Student: The target is an archaeal Lrp/AsnC family transcriptional regulator: MMAIGFILITTLPGREQEVRDKLDKIKLVTSRWMLFGEYDLLARVHSDDEFSLTKCIVEEIRPIDGIADTKTLLGAEI

The starting antibody Fv is: VH: QVQLQESGPGLVKPSQTLSLTCSFSGFSLSTPFDGVGWIRQPSGKGLEWLAHILWLDYISYNPSLKSRLTISKDTSKNQVSLKITSVTAADTAVYFCAREDLSLAVFDSWGQGTLVTVSS VL: DIQMTQSTSSLSASVGDRVTITCRASQSIKYSLNWYQQKPGKAVKLLIYWITKLYSGVPSRFSGSGSGTDYTLTISSLQQEDFATYFCQQTRSNPPTFGQGTKLEIK

This is the structural model for those sequences.
Amino acid sequence: MMAIGFILITTLPGREQEVRDKLDKIKLVTSRWMLFGEYDLLARVHSDDEFSLTKCIVEEIRPIDGIADTKTLLGAEI
Amino acid sequence: QVQLQESGPGLVKPSQTLSLTCSFSGFSLSTPFDGVGWIRQPSGKGLEWLAHILWLDYISYNPSLKSRLTISKDTSKNQVSLKITSVTAADTAVYFCAREDLSLAVFDSWGQGTLVTVSS
Amino acid sequence: DIQMTQSTSSLSASVGDRVTITCRASQSIKYSLNWYQQKPGKAVKLLIYWITKLYSGVPSRFSGSGSGTDYTLTISSLQQEDFATYFCQQTRSNPPTFGQGTKLEIK
């Protein structure tokens, strides 16, 4: 069963498109949105299990240069 | 059961502001990963996404139109509104609102649409 | 923006036929490909999401396939109620975009 997670991202000023483009290269990121408001991006992550999901967020997304802050939202099940 | 219904003015003159309301039931925008989106379709043409508002007021606009669009919600009435400023004949279309399920990244329930004509 | 192209705008078929509708994305959209059905005067219906997954209540004669940039919707044995316009949609990146639609008409 696939696990789904979301990550809300605030970028450093002017780095929104750079972070967007780096998110687009991550295999497990299956959708992303540019947002108006408190956060700049939302990314949806699909993985085979919750361990791989968390690993993607911690090891691939959060280290992206240009991210100022993140908030992870888990448990989005259908 | 999820239901959405659009309401709008029918006819709007060029340069005016078009205001649309989506009334919905069977879900609320306080549920995580729920949203309401607006999509339009000119006669005999394809569908164009305009904007959405998600739970906790996360908002996105179609970049080609963002300077003219404002989306907002009234949670107490289960309503979402869209305004389009400075309308022209190119804005003549059927306007749909739809429930968005971000977990699936789909629009899984749609209203029947409301026709808006921009004409002198 | 990611453009979605349905190269066939209209397709004629008979009840019982196998019908295939194609859709091409201007770049990879991974799993984020949906199919919708539109009939005049009716609400648009979601048929398929994540390329291949049947939405609740959708008949099993509908199926989806594809990967990368090339996708298909297949109706294995066409029924009278299937005459409609079909749209693909990507939700990989904002703005979500739709194909121009393929109108399926009775022959």
């Amino acid at each position: 069963m696939m696990a789904i997670g979301f990550i809300l991202i605030t970028t450093l000023p002017g780095r929104e498109q750079e972070v967007r483009d780096k998110l687009d290269k991550i295999k497990l990121v299956t959708s992303r949105w540019m947002l108006f408001g408190e956060y700049d991006l939302l990314a949806r992550v699909h993985s085979d299990d919750e361990f791989s999901l968390t690993k993607c967020i911690v090891e691939e997304i959060r280290p992206i240069d240009g991210i100022a802050d993140t908030k992870t939202l888990l448990g989005a099940e259908i | 059961q999820v239901q959405l219904q659009e309401s709008g003015p029918g006819l709007v003159k060029p340069s005016q502001t078009l205001s649309l309301t989506c009334s919905f039931s069977g879900f609320s925008l306080s549920t995580p990963f729920d949203g309401v989106g607006w999509i339009r379709q000119p006669s005999g043409k394809g569908l164009e996404w305009l904007a959405h508002i998600l739970w906790l007021d996360y908002i996105s606009y179609n970049p080609s139109l963002k300077s003219r669009l404002t989306i907002s919600k009234d949670t107490s009435k289960n309503q979402v509104s869209l305004k389009i400023t400075s309308v022209t004949a190119a804005d003549t279309a059927v306007y749909f609102c739809a429930r968005e399920d971000l977990s699936l990244a789909v629009f899984d329930s749609w209203g029947q649409g409301t026709l808006v004509t921009v004409s002198s | 923006d990611i453009q979605m192209t349905q190269s066939t705008s209209s397709l004629s078929a008979s009840v019982g036929d196998r019908v295939t509708i194609t859709c091409r994305a201007s770049q990879s959209i991974k799993y984020s490909l949906n199919w919708y059905q539109q009939k005049p005067g009716k609400a648009v219906k979601l048929l398929i999401y994540w390329i291949t997954k049947l939405y609740s209540g959708v008949p099993s004669r509908f199926s989806g396939s594809g990967s990368g940039t090339d996708y298909t919707l297949t109706i294995s044995s066409l029924q009278q109620e299937d005459f409609a316009t079909y749209f693909c949609q990507q939700t990989r990146s904002n703005p979500p975009t739709f194909g121009q639609g393929t109108k399926l008409e009775i022959k």

Tutor: Every structure and outcome here is a prediction, and none rests on a binding measurement.

Student: With the heavy chain (HC), light chain (LC) and target each numbered sequentially, the first trial is HC Y61V. What does it do?

Tutor: HC Y61, in CDR-H2, rests against target F36. The mutation is predicted to be neutral, so the starting design remains the parent sequence. Valine still reaches target F36, which suggests that a smaller nonpolar side chain can serve here.

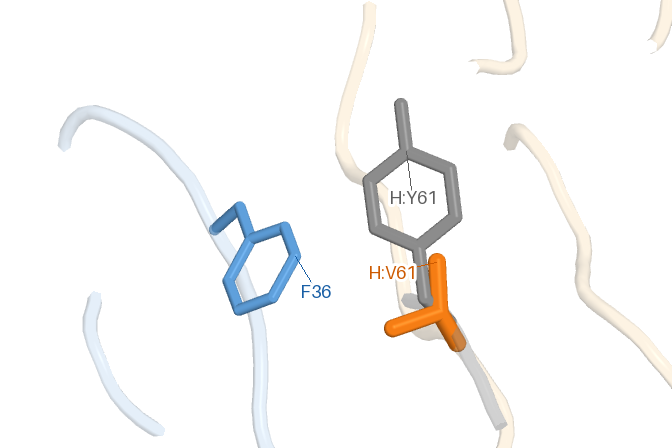
HC Y61V beside target F36, with the old side chain gray, the new one orange and the target blue. These views use one predicted model apiece and draw its polar contacts as dashes; the text follows the consensus of the predictions, so the two can differ.

Student: What about HC L104P?

Tutor: This CDR-H3 leucine hydrogen-bonds through its backbone to target R44. Proline is predicted to be severely damaging and is dropped. The variant has no reliable modelled binding position. Proline restricts backbone geometry, so it may distort the loop that meets target R44.

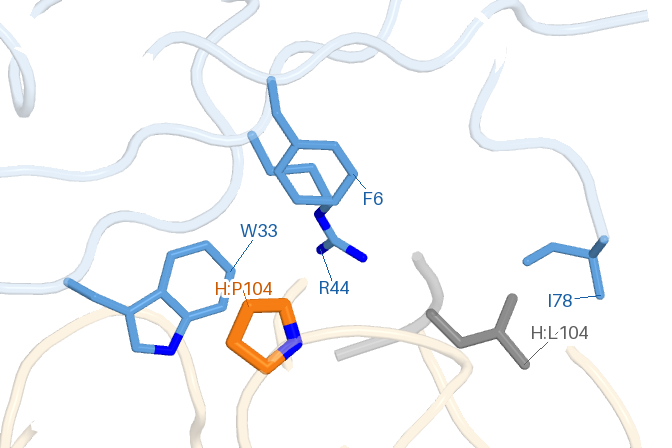
HC L104P laid onto the parent's pose, near target F6, W33, R44 and I78.

Student: How does LC N94T fare?

Tutor: LC N94, in CDR-L3, only grazes target R32, W33 and M34. The modelled interface improves, and threonine enters the parent sequence. It forms a hydrogen bond to the backbone of target M34, probably turning a loose approach into a defined contact.

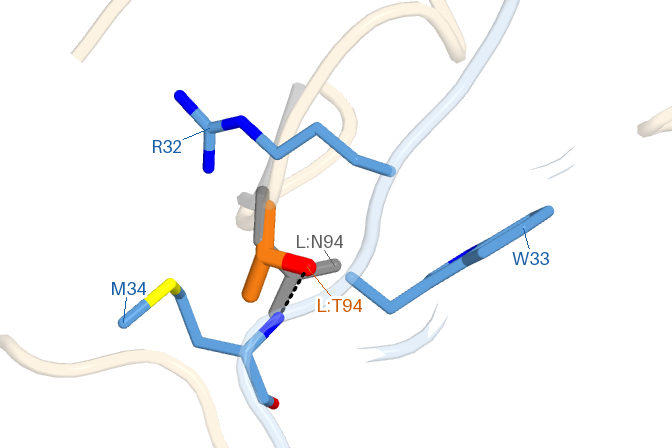
LC N94T with target R32, W33 and M34.

Student: And LC R92F, in the same loop?

Tutor: The arginine makes a salt bridge with target D24, bonds to that residue's backbone and touches target T30. It also pairs backbone to backbone with target R32, whose positive charge lies close to its own. Phenylalanine is predicted to be strongly beneficial and is carried forward. The ring lies against target D24 and T30, and the backbone pairing survives. Elsewhere, LC Y31 gains contact with target H46, and HC Y58 with target Y39. Relief of charge repulsion, together with the ring's packing, plausibly outweighs the lost salt bridge.

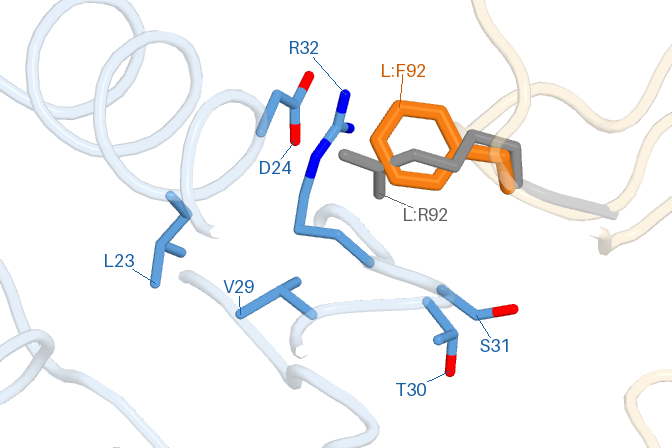
LC R92F among target D24, T30, R32 and their neighbours.

Student: What happens with HC S60W?

Tutor: This CDR-H2 serine hydrogen-bonds to the backbone of target M34. The modelled interface deteriorates sharply, so serine stays. Tryptophan touches target M34, L35 and F36 but gives up that bond. HC H52 also loses target W33, and LC T94 loses its backbone pairing with target R32. The bulky ring seems to push its neighbours out of place.

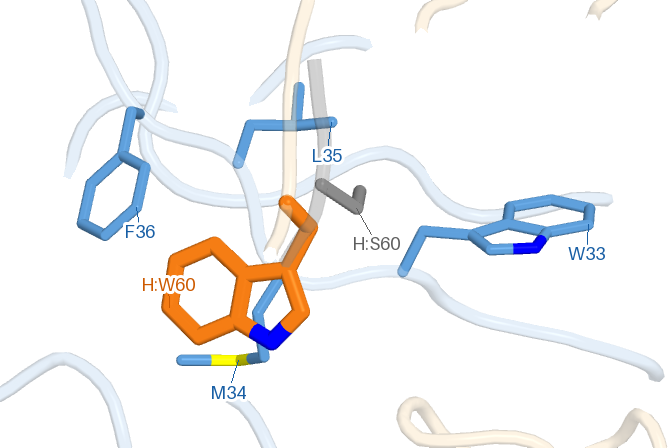
HC S60W alongside target W33, M34, L35 and F36.

Student: What comes of HC L102W + LC T91N?

Tutor: HC L102, in CDR-H3, sits against target F6 and W33, while the backbone of LC T91, in CDR-L3, bonds to target S31. The pair is predicted to be highly deleterious and is discarded. No dependable arrangement of the complex emerges. Tryptophan might crowd the target's aromatic residues, but either mutation could be responsible.

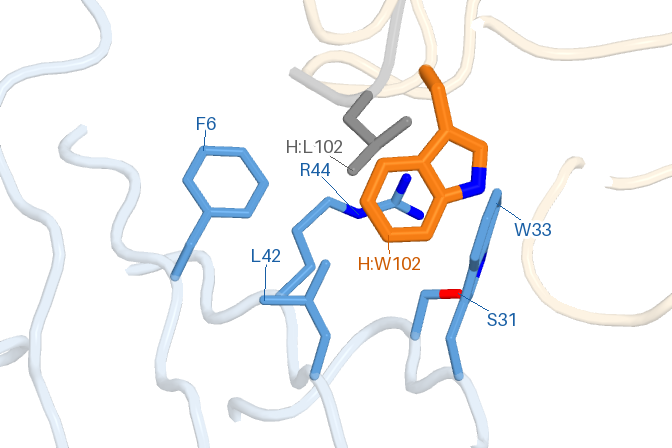
HC L102W with target F6, S31, W33, L42 and R44.

Student: How about HC F33R?

Tutor: In CDR-H1, this phenylalanine contacts target F6, L73, L74 and G75. Arginine is predicted to be tolerated, without a gain, and the parent sequence stands. It keeps target F6, reaches target I78 and hydrogen-bonds to the backbone of target I4. These new contacts may offset the lost ones.

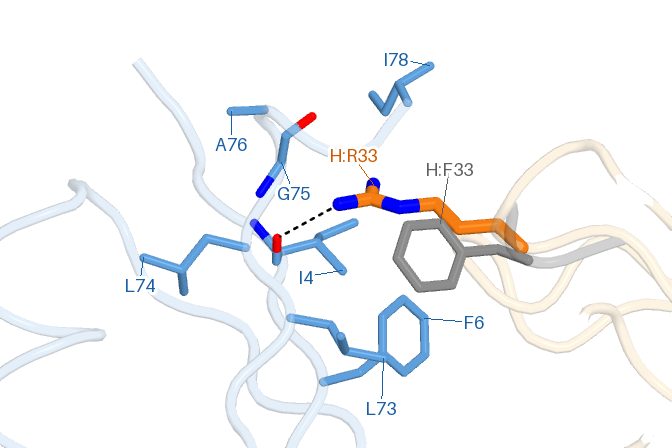
HC F33R amid target I4, F6, L73 and I78.

Student: What does LC Y31N + LC S93Y do?

Tutor: LC Y31, in CDR-L1, leans on target T30 and H46 and hydrogen-bonds to the histidine. LC S93, in CDR-L3, bonds to target R32. Together the mutations are predicted to be very damaging, and neither is kept. Asparagine makes no lasting target contact, the new tyrosine lies against target R32, and LC T94 loses its hold on target R32 and W33. Lost CDR-L1 contacts and crowding in CDR-L3 could both contribute.

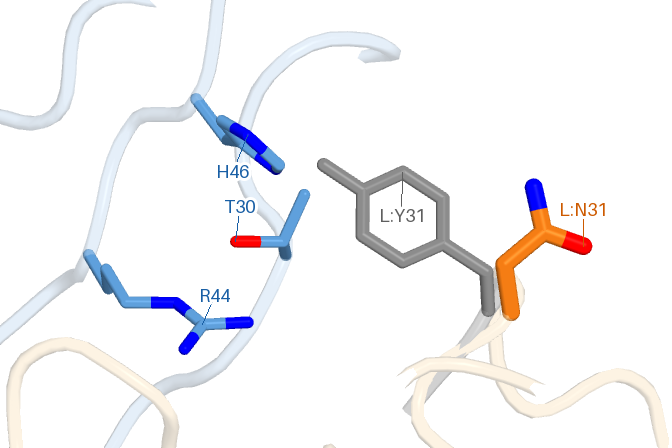
LC Y31N near target T30, R44 and H46.

Student: And LC F92Q?

Tutor: The phenylalanine covers target D24 and T30 and shares a backbone bond with target R32. With glutamine the modelled interface deteriorates, so the ring stays. Only the backbone bond remains, and hydrogen bonds from LC Y31 and LC S93 disappear. Since glutamine is also uncharged, phenylalanine's packing appears to matter beyond simply removing a positive charge.

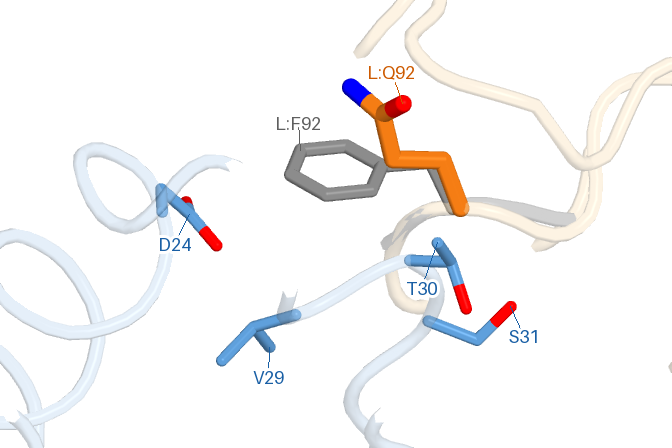
LC F92Q with target D24, V29, T30 and S31.

Student: What about LC S93T, next door?

Tutor: The serine hydrogen-bonds to target R32. This mutation is predicted to be neutral and is not adopted. Threonine rests against target R32 instead of bonding to it, and LC T94 slips away from target W33. The serine's bond therefore looks replaceable.

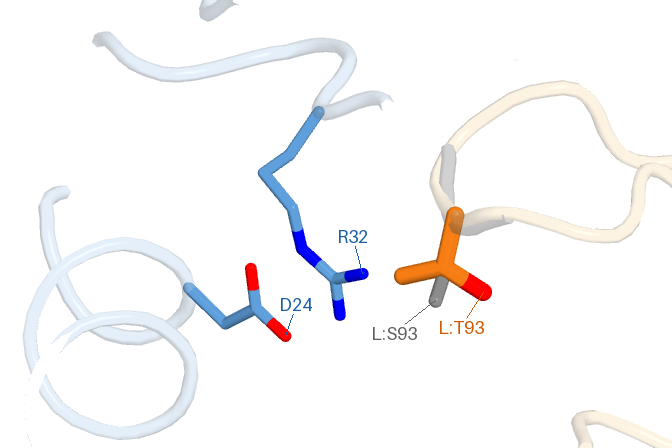
LC S93T beside target D24 and R32.

Student: How does HC Y58V + LC S93N turn out?

Tutor: HC Y58, in CDR-H2, touches target L8 and Y39, and LC S93 has its bond to target R32. The combination is predicted to be severely deleterious, leaving the parent sequence unchanged. The modelled placement is too uncertain to read contacts from. Valine may be too short to reach target L8, but its effect cannot be separated from the asparagine's.

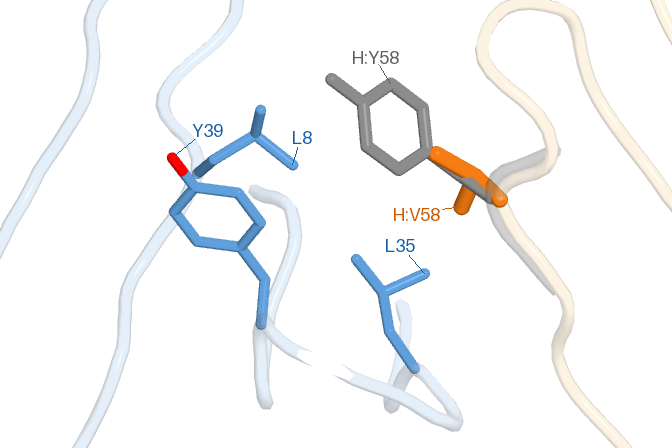
HC Y58V laid onto the parent's pose, near target L8, L35 and Y39.

Student: What is the effect of HC Y61D?

Tutor: The tyrosine still lies against target F36. Aspartate is predicted to be damaging and is set aside. It touches target F36 too, but HC F33 loses target G75 and HC Y58 loses target Y39. As valine is tolerated here, the likely problem is a negative charge beside a nonpolar ring, rather than reduced size.

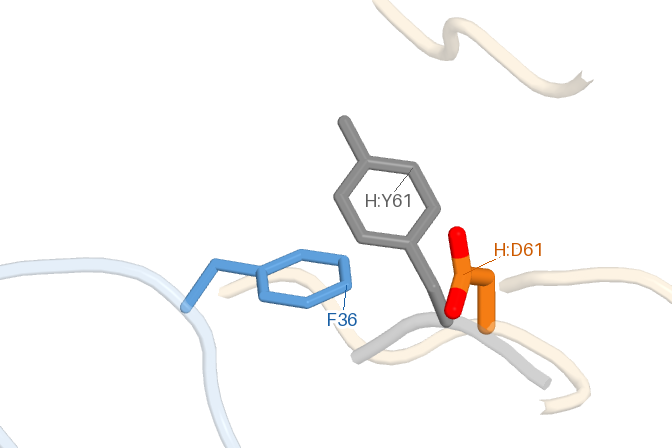
HC Y61D next to target F36.

Student: And LC Y31E?

Tutor: This tyrosine contacts target T30 and H46, with a hydrogen bond to the latter. Glutamate is predicted to be advantageous and joins the parent sequence. It preserves those interactions and adds a salt bridge to target R44, which also gains a bond to the backbone of HC L102. Glutamate seems to have both the reach and the charge for this site.

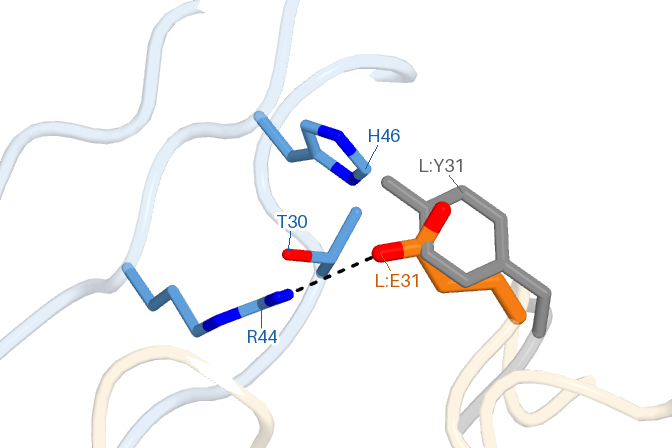
LC Y31E with target T30, R44 and H46.

Student: What does HC S103I change?

Tutor: This CDR-H3 serine bonds to target R44 through its backbone. The modelled interface is about as good as before, and serine is retained. Isoleucine keeps the bond and adds contact with target F6, while LC T94 loses packing against target W33 and M34. Gain and loss may cancel.

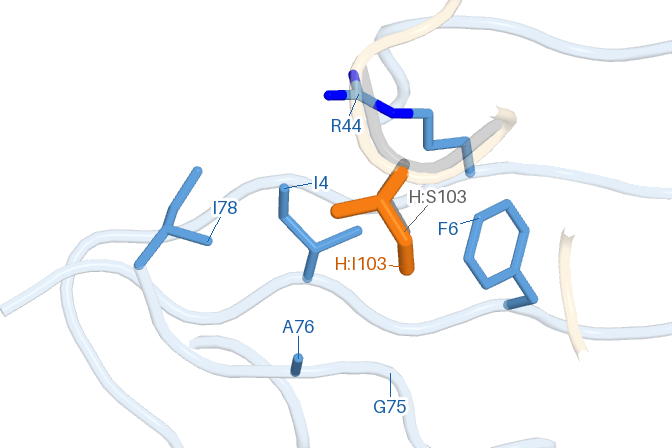
HC S103I among target I4, F6, R44 and I78.

Student: How about HC S60G + LC T94D?

Tutor: Both original residues hydrogen-bond to the backbone of target M34. LC T94 also touches target W33 and M34 and pairs with the backbone of target R32. The pair is predicted to be neutral and is not carried forward. Glycine hardly reaches target M34, whereas aspartate keeps threonine's contacts and adds a salt bridge to target R32. One may compensate for the other, though neither is tested alone.

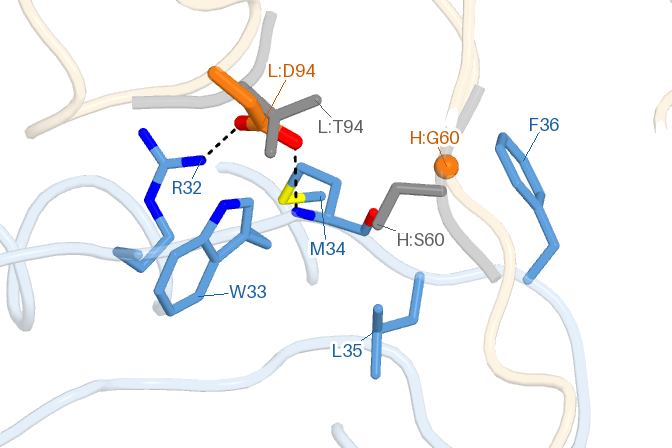
HC S60G + LC T94D along target R32 through F36.

Student: What happens with HC L102V?

Tutor: The leucine nestles against target F6 and W33, and its backbone now bonds to target R44. Valine is predicted to be deleterious, so leucine stays. Both aromatic contacts persist, but the backbone bond is gone. A shorter side chain that branches near the backbone may shift the loop.

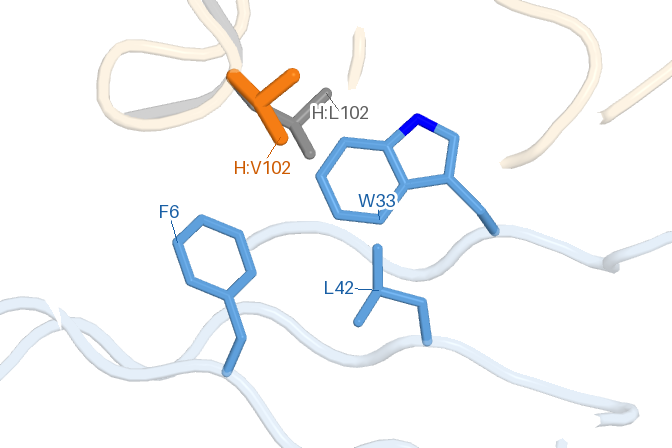
HC L102V with target F6, W33 and L42.

Student: And HC Y58L + LC S93V?

Tutor: In the current parent sequence, HC Y58 contacts target L8 and L35, and LC S93 bonds to target R32. The modelled interface improves, and both mutations are kept. Leucine meets the same partners as tyrosine, valine lies against target R32, and LC S32 loses its bond to target S31. These contacts do not clearly explain the gain, and neither mutation can take sole credit.

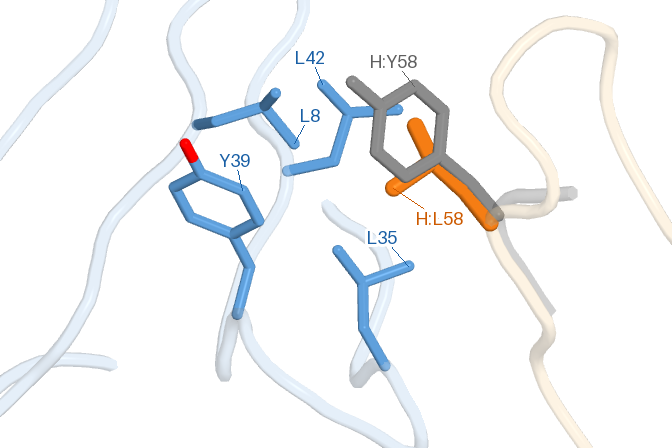
HC Y58L beside target L8, L35, Y39 and L42.

Student: What about HC A105L?

Tutor: This CDR-H3 alanine just brushes target S31 and R44. Leucine is predicted to be highly damaging and is rejected. It reaches target I4 and R44, but HC W55 loses target L73, and LC K30 and LC E31 both lose target T30. The added bulk probably displaces the antibody.

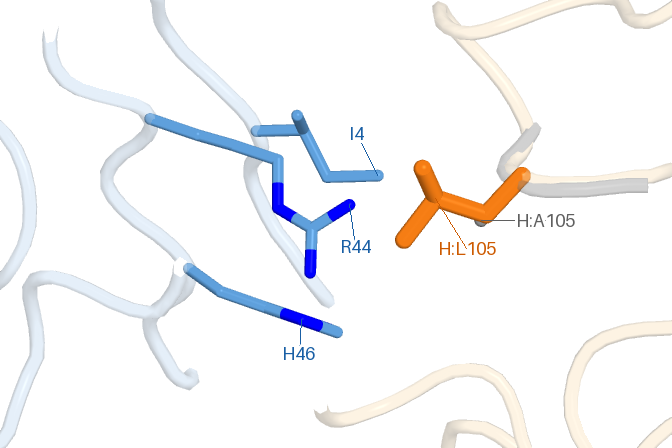
HC A105L near target I4, R44 and H46, with the parent laid onto the new pose.

Student: Which design is best overall?

Tutor: It carries HC Y58L + LC Y31E + LC R92F + LC S93V + LC N94T. Its interface is confidently modelled and predicted to be far better than the starting one. Its sequence is: VH: QVQLQESGPGLVKPSQTLSLTCSFSGFSLSTPFDGVGWIRQPSGKGLEWLAHILWLDLISYNPSLKSRLTISKDTSKNQVSLKITSVTAADTAVYFCAREDLSLAVFDSWGQGTLVTVSS VL: DIQMTQSTSSLSASVGDRVTITCRASQSIKESLNWYQQKPGKAVKLLIYWITKLYSGVPSRFSGSGSGTDYTLTISSLQQEDFATYFCQQTFVTPPTFGQGTKLEIK

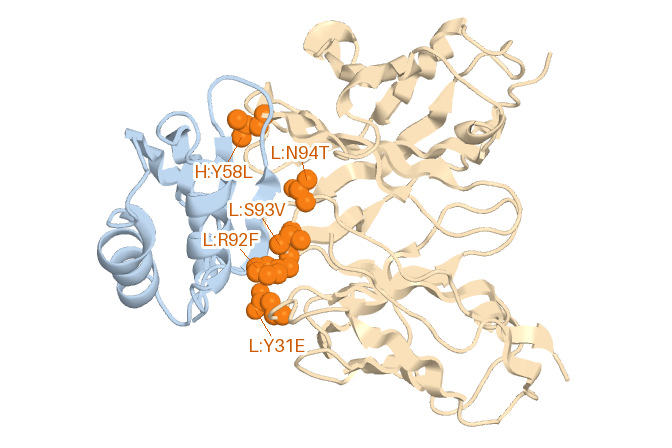
The final complex, with the target pale blue, the binder pale orange and side chains that differ from the start as orange spheres.

Student: So what does this target want from a binder?

Tutor: The predictions favor a binder that hydrogen-bonds along the target backbone from T30 to F36, here through LC S32, LC T91, LC F92, LC T94, HC I59 and HC S60. In the light chain, they prefer an aromatic ring at LC 92 over arginine or glutamine, threonine over asparagine at LC 94, and glutamate at LC 31 to meet target R44 and H46. Serine, threonine or valine can fit at LC 93.

For the heavy chain, they favor nonpolar contacts of moderate size: leucine at HC 102 against target F6 and W33, and leucine at HC 58 against target L8 and L35, at least alongside LC V93. HC 61 accepts tyrosine or valine beside target F36, and HC 33 accepts phenylalanine or arginine.

They argue against proline at HC 104, aspartate at HC 61, valine at HC 102 and bulk at HC 60 or HC 105, where a larger side chain touches more of the target but costs contacts elsewhere.